# Fitting an antibody to a DUF7079 protein

The target is a DUF7079 domain-containing protein from Flavobacteriaceae. Its site is a helical surface mixing aromatic, aliphatic and charged side chains.

Target sequence: MTLNKTIERRKPIWNVISEFYLDTELQEADYDRISKTLMASGFDIEELKAMDLYEVFPVLKENLLSAAGVWNGFDENWLHEACEKVYLKRKNRFFRWKIMCYNRFLYWMRKDHWIEMENRIKMRDYNSNRCTNP

Starting antibody Fv: VH: EVQLVQSGAEVKKPGASVKVSCKASGYTITDFPYHWVRQAPGQGLEWIGGIFLGVGMAIYRRKFQGRVTMTADTSTSTVYMELSSLRSEDTAVYYCARESYDFSLYWGQGTLVTVSS VL: DVQVTQSPSSLSASVGDRVTITCRSSQSLRESDENSFFSWYLHKPGKAPQLLIYEVSNLESGVPDRFSGSGSGTDFTLTISSLQPEDFATYYCMQVYGPTATFGQGTKVEIK

Predicted structure:
Amino acid sequence: MTLNKTIERRKPIWNVISEFYLDTELQEADYDRISKTLMASGFDIEELKAMDLYEVFPVLKENLLSAAGVWNGFDENWLHEACEKVYLKRKNRFFRWKIMCYNRFLYWMRKDHWIEMENRIKMRDYNSNRCTNP
Amino acid sequence: EVQLVQSGAEVKKPGASVKVSCKASGYTITDFPYHWVRQAPGQGLEWIGGIFLGVGMAIYRRKFQGRVTMTADTSTSTVYMELSSLRSEDTAVYYCARESYDFSLYWGQGTLVTVSS
Amino acid sequence: DVQVTQSPSSLSASVGDRVTITCRSSQSLRESDENSFFSWYLHKPGKAPQLLIYEVSNLESGVPDRFSGSGSGTDFTLTISSLQPEDFATYYCMQVYGPTATFGQGTKVEIK
């Protein structure tokens, strides 16, 4: 898969994960919509969490640190360009360590969002297996 | 192998301050978090706080907020903990500990701080 | 605020006994959560604490295989399969959650 196709596949995921960084409270319908996008991606939950941590969080962590929040969503073109730059360095050992250190201070602010995603993804896997199991 | 060598024992009066040092041999201290833990006589291990130099952050247990400051001098590979407004119940052995990539702790030898009138 | 409750607070045992120490945390270790970790330490008077088990169940280099760790979620166990004379000490569990660390209250293992 080419770099351009890899980036295009990740953009919808970056968009929905970015909603975890808004000051607006997410509702049940938001979680349902986000989880459907994540499940349709073909990435497992561990990889989706890694995409948050190493591709979105480095771009948007300043919103978690700032008193002035973002309420209406991030500019999509800006978000994609910023996440792409971070994606290109995501495997660098020093980058990952520094990001993990920041996340230890900040994960609590989006932990509940990921609990909601895990529960919805696991429930759909359970229901799908029961429906398709001969 | 990293060794953590702490400063010597201290005797202080109530109301004074103490600053304990912890020198880290063999590593750049910005690569790892450093924690301070104490043990008062007859008591268990008590986490005081940690300094995360790589990201410029420190965090203190709420009980110590306002009385503790953790700093570092990278040129000497030394981390410090300063505890102010000392009370007799602050009498303890104070440990520095380096956190590894697996989040476990590797400890210095300890520094006895005695607070008595 | 993470709270870690360790039990028992003390126990008396003989050389050769099987010893089990438990910790319960108010903060669950969730699958795929890279923000919470669990370890066990041995502590003797006048010495620095010594790492025994890291990441719940991994034995530290140089630690005898009579030590084992297990657990998940909120409940964690240290087991010593056959107690030796050098094992009489106080044992602590520790949970790292985010930037903070929390110790259990400790378990003093004494000779019977």

HC and LC mark the binder's heavy and light chains, each numbered sequentially; residues without a chain label are the target's. All structures and outcomes here are computed, not measured. Each round mutates the incumbent, the best design so far.

## HC loops 2 and 3 and the LC loops

Round 1 makes HC G54Q + LC S32H + LC G98Y. HC G54 grazes K98, LC S32 hydrogen-bonds to E46 and touches K49, and the LC G98 backbone hydrogen-bonds to R104. Is this variant predicted to bind worse than the incumbent?

Result: Yes, worse. No reliable pose emerges, and the three effects cannot be separated.

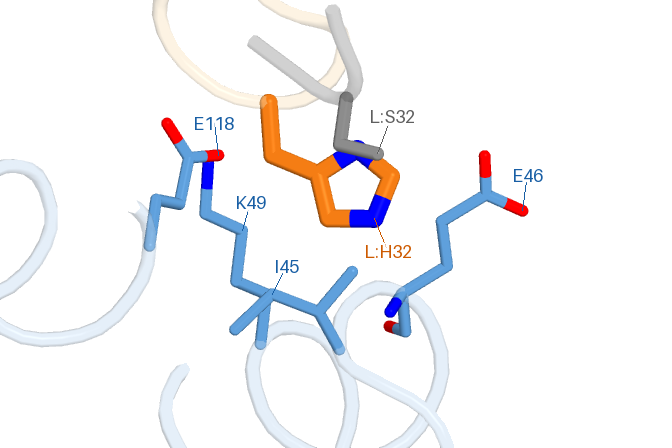
LC S32H is overlaid on the earlier pose near E46 and K49, with the old side chain gray, the new orange and target residues blue. In every panel, a dashed line is a polar contact in that particular model; the text goes by what most predictions agree on, which may be fewer bonds.

Round 2 makes HC V55D + HC F103I. The valine rests against C101 and Y102, the phenylalanine against M100 and R104. For predicted binding, does the pair help, hurt or do neither?

Result: It hurts greatly. The pose is uncertain, but adding charge at one nonpolar contact and shrinking another could both be costly.

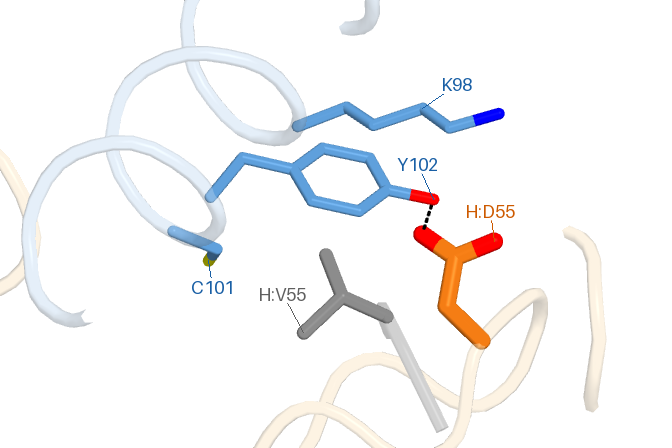
HC V55D is shown with K98, C101 and Y102.

Round 3 makes HC F52R + HC A58L + LC P99W. HC F52 and LC P99 both lie against R104 and F105, while HC A58 just brushes F105. Is this bad news for modelled binding?

Result: Yes, very bad news. The complex has no dependable geometry. Arginine may repel R104, and the other two side chains may crowd F105.

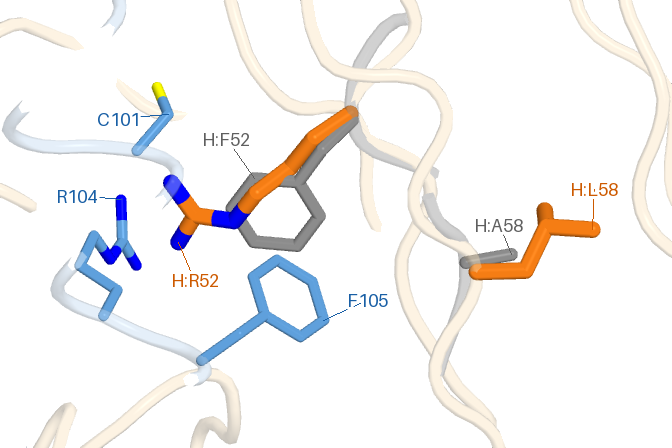
HC F52R + HC A58L is overlaid on the earlier pose beside C101, R104 and F105.

Round 4 makes LC G98P alone, replacing the glycine whose backbone bonds to R104. Where does its predicted binding stand relative to the incumbent's?

Result: Far behind, with no trustworthy pose. Proline restricts the backbone and probably disfavors the loop shape that receives R104.

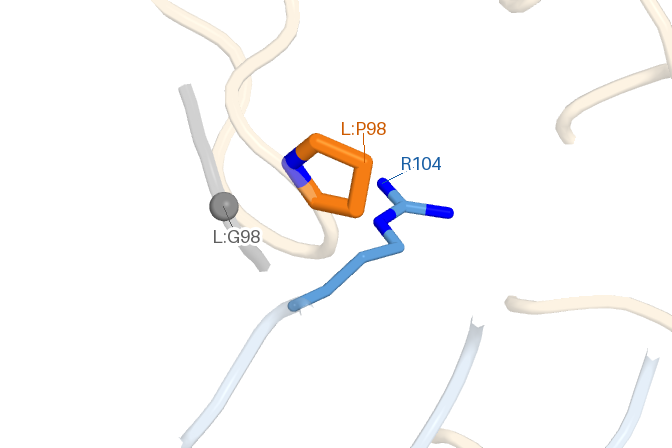
LC G98P is overlaid on the earlier pose next to R104.

Round 5 makes HC I59L + HC E99F. The isoleucine contacts F105, and the glutamate forms a salt bridge with R104. Is a colleague right to expect poorer binding?

Result: Yes, the prediction is much poorer. New contacts cannot be assigned. Removing R104's charge partner seems the likelier cause, although neither mutation is tested alone.

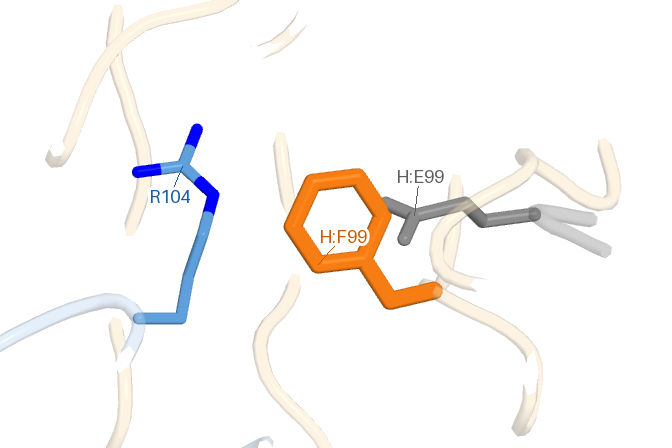
HC E99F is shown with R104.

## The stretch from W97 to F105

Round 6, still on the starting design, makes HC Y101P + LC V96L. The tyrosine leans on W97, and the valine scarcely reaches R104. Is computed binding worse?

Result: No, it is better, and this variant becomes the incumbent. Proline still meets W97, and leucine only grazes R104. Elsewhere, HC F32 picks up W97, HC P33 gains F105, and HC F52 trades R104 for C101. The benefit may come from this resettling, with neither mutation individually credited.

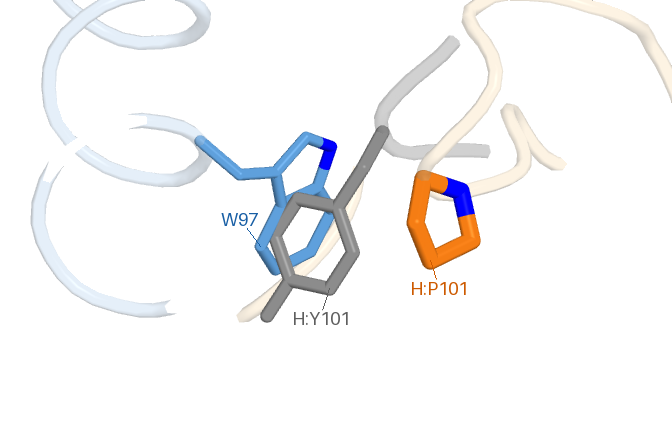
HC Y101P is shown beside W97, with the old binder overlaid on the new pose.

Round 7 makes HC P33T + LC R30M + LC G98A. In the incumbent, HC P33 touches C101 and F105, LC R30 has no stable partner, and LC G98 keeps its bond to R104. Is the predicted effect helpful, harmful or neutral?

Result: Very harmful, and the pose is unresolved. A polar threonine may suit the nonpolar patch poorly, or LC position 98 may not tolerate even a methyl group.

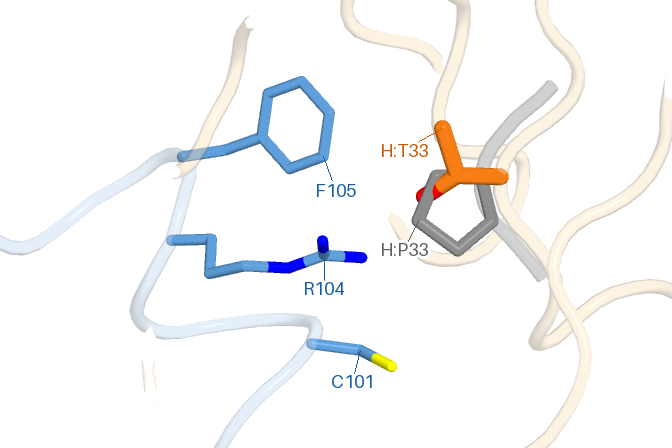
HC P33T is shown with C101, R104 and F105.

Round 8 makes HC P33I alone, changing the same proline against C101 and F105. Is that bad news for predicted binding?

Result: No, it is good news, and the mutation is kept. Isoleucine holds both partners, while the LC D33 salt bridge to K49 and the LC F37 contact with R104 disappear. Its larger hydrophobic side chain plausibly fills the patch well enough to outweigh those losses.

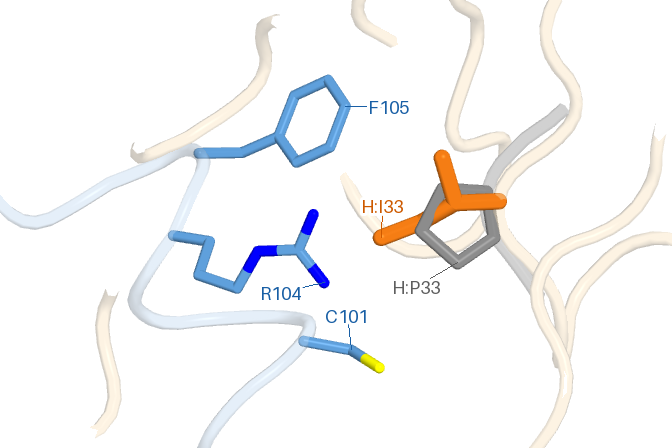
HC P33I is shown with C101, R104 and F105.

## Around K98 and Y102

Round 9 makes HC D31W + LC N35E. The aspartate now forms a salt bridge with K98, and the asparagine skims R104. Where does the variant stand in modelled binding?

Result: Behind the incumbent. Tryptophan spreads over W97, K98, C101 and Y102, and glutamate meets M100 and R104. HC M57 gains F105 and LC D33 regains K49, but HC V55 loses F105 and L106. The added contacts may not repay that loss and the missing polar partner for K98.

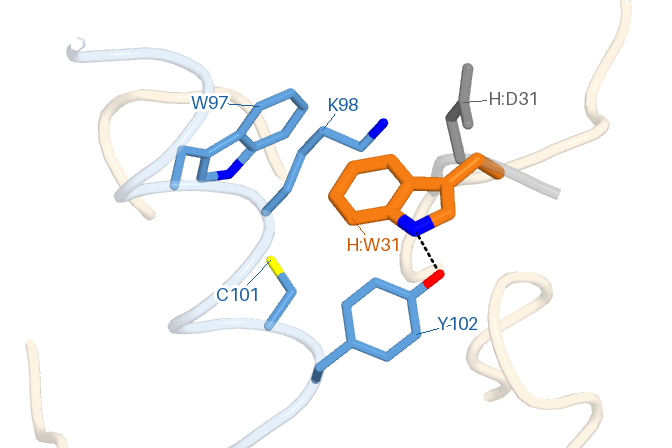
HC D31W is shown with W97, K98, C101 and Y102.

Round 10 makes HC D31Q, removing the charge that pairs with K98. A colleague expects weaker binding; does the prediction agree?

Result: No, predicted binding is comparable, and the incumbent stays. Glutamine hydrogen-bonds to K98, suggesting that a neutral polar partner suffices.

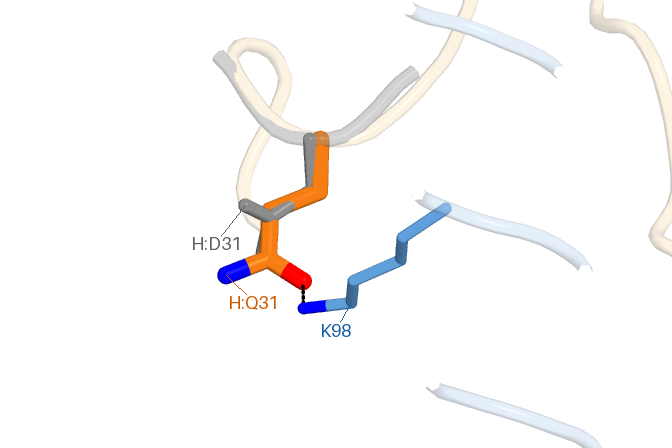
HC D31Q is shown with K98.

Round 11 makes HC F52Y, at a ring nestled against C101, Y102 and F105. Is the computed binding worse than the incumbent's?

Result: No, about the same, and phenylalanine is retained. Tyrosine keeps the same partners, so the ring probably does the work and the hydroxyl adds little.

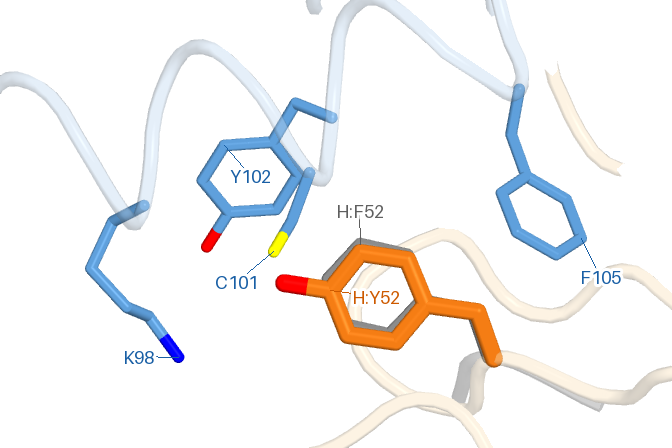
HC F52Y is shown with K98, C101, Y102 and F105.

## The third loop of each chain

Round 12 makes HC Y34H + HC S100T + HC P101Y. HC Y34 has no persistent target contact, HC S100 brushes W97, and HC P101 rests on it. Does the set help, hurt or leave predicted binding unchanged?

Result: It helps, and all three mutations carry forward. Histidine still lacks a steady partner, the threonine backbone hydrogen-bonds to W97, and tyrosine covers both F94 and W97. Fuller engagement of these aromatics may explain the gain. Still, HC position 101 has now changed in both directions within improved variants, so tyrosine alone cannot take the credit.

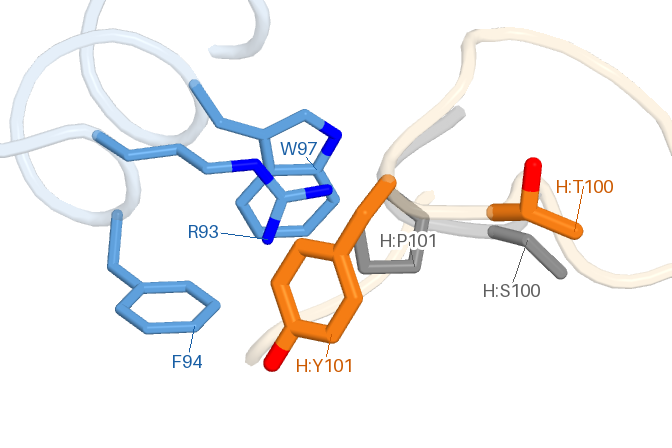
HC S100T + HC P101Y is shown with R93, F94 and W97.

Round 13 makes HC F103L + LC G98E. The phenylalanine now sits against W97 and M100, and the glycine backbone bonds to R104. Is this bad news for expected binding?

Result: Yes, very bad news. Leucine keeps W97 but loses M100, and glutamate forms a salt bridge with K111 in place of the R104 bond. LC F37 reaches M100, LC P99 reaches R104, and LC D33 escapes the like charge of E46. These gains apparently cannot replace the ring and the backbone bond.

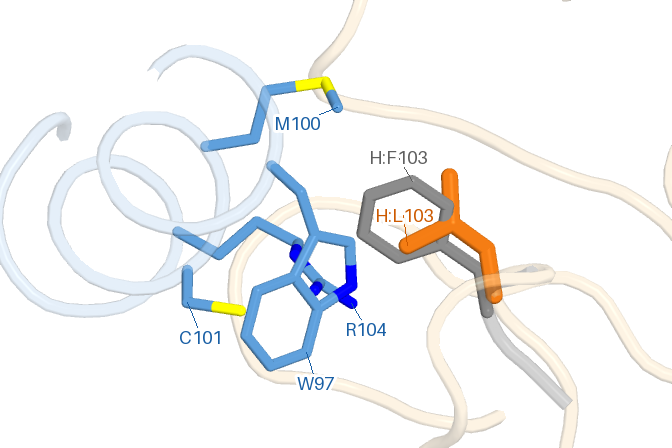
HC F103L is shown with W97, M100, C101 and R104.

Round 14 makes LC L96W, at a leucine that now lies against R104. Where does predicted binding stand relative to the incumbent's?

Result: Behind. Tryptophan still contacts R104, LC N35 gains M100 and R104, LC P99 gains R104, and LC D33 leaves E46. However, LC E34 loses its hydrogen bond and packing with Y54, so the bulky ring may displace the first LC loop.

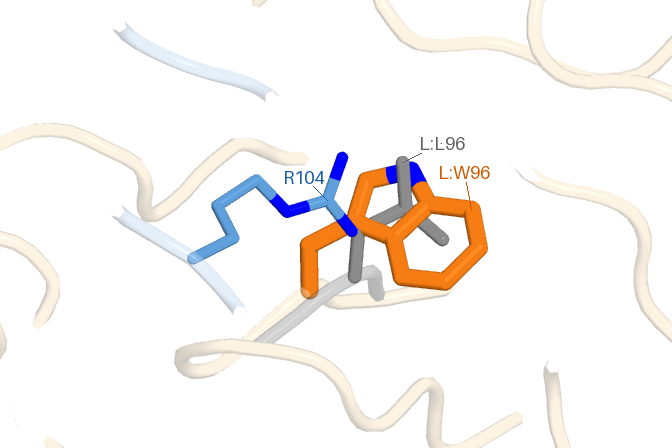
LC L96W is shown with R104.

## The interface as a whole

The best design comes from round 12 and is predicted to bind far better than the start. It carries HC P33I + HC Y34H + HC S100T + LC V96L, with HC Y101 restored.

Final sequence: VH: EVQLVQSGAEVKKPGASVKVSCKASGYTITDFIHHWVRQAPGQGLEWIGGIFLGVGMAIYRRKFQGRVTMTADTSTSTVYMELSSLRSEDTAVYYCARETYDFSLYWGQGTLVTVSS VL: DVQVTQSPSSLSASVGDRVTITCRSSQSLRESDENSFFSWYLHKPGKAPQLLIYEVSNLESGVPDRFSGSGSGTDFTLTISSLQPEDFATYYCMQLYGPTATFGQGTKVEIK

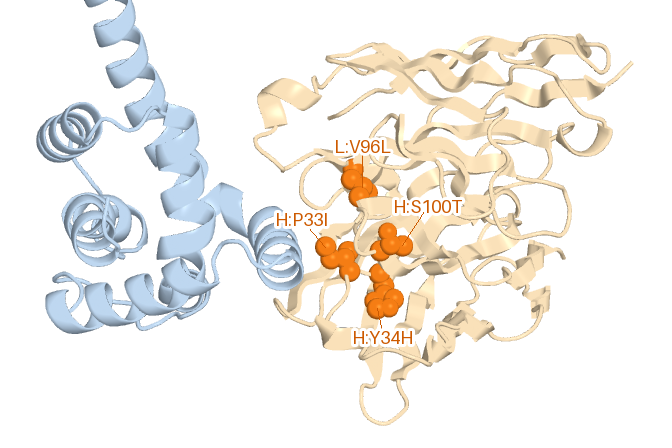
The final complex shows the target in pale blue, the binder in pale orange and side chains that differ from the start as orange spheres.

The predictions favor hydrophobic coverage around C101, Y102 and F105: isoleucine at HC 33, phenylalanine or tyrosine at HC 52, and nonpolar support from HC V55, HC I59 and LC P99. The rings of HC F32, HC Y101 and HC F103 surround W97, which also bonds to the HC T100 backbone.

Around R104, they favor glutamate at HC 99, glycine at LC 98, and leucine over tryptophan at LC 96. K98 accepts aspartate or glutamine at HC 31, while acidic HC D102 and LC E34 pair with R93 and R96, respectively.

Above all, the predictions discourage replacing LC G98: every variant that does so falls behind, although only proline is tested alone. Combined mutations also caution against adding charge to the hydrophobic patch, shrinking HC F103 or trading polar contacts for bulk.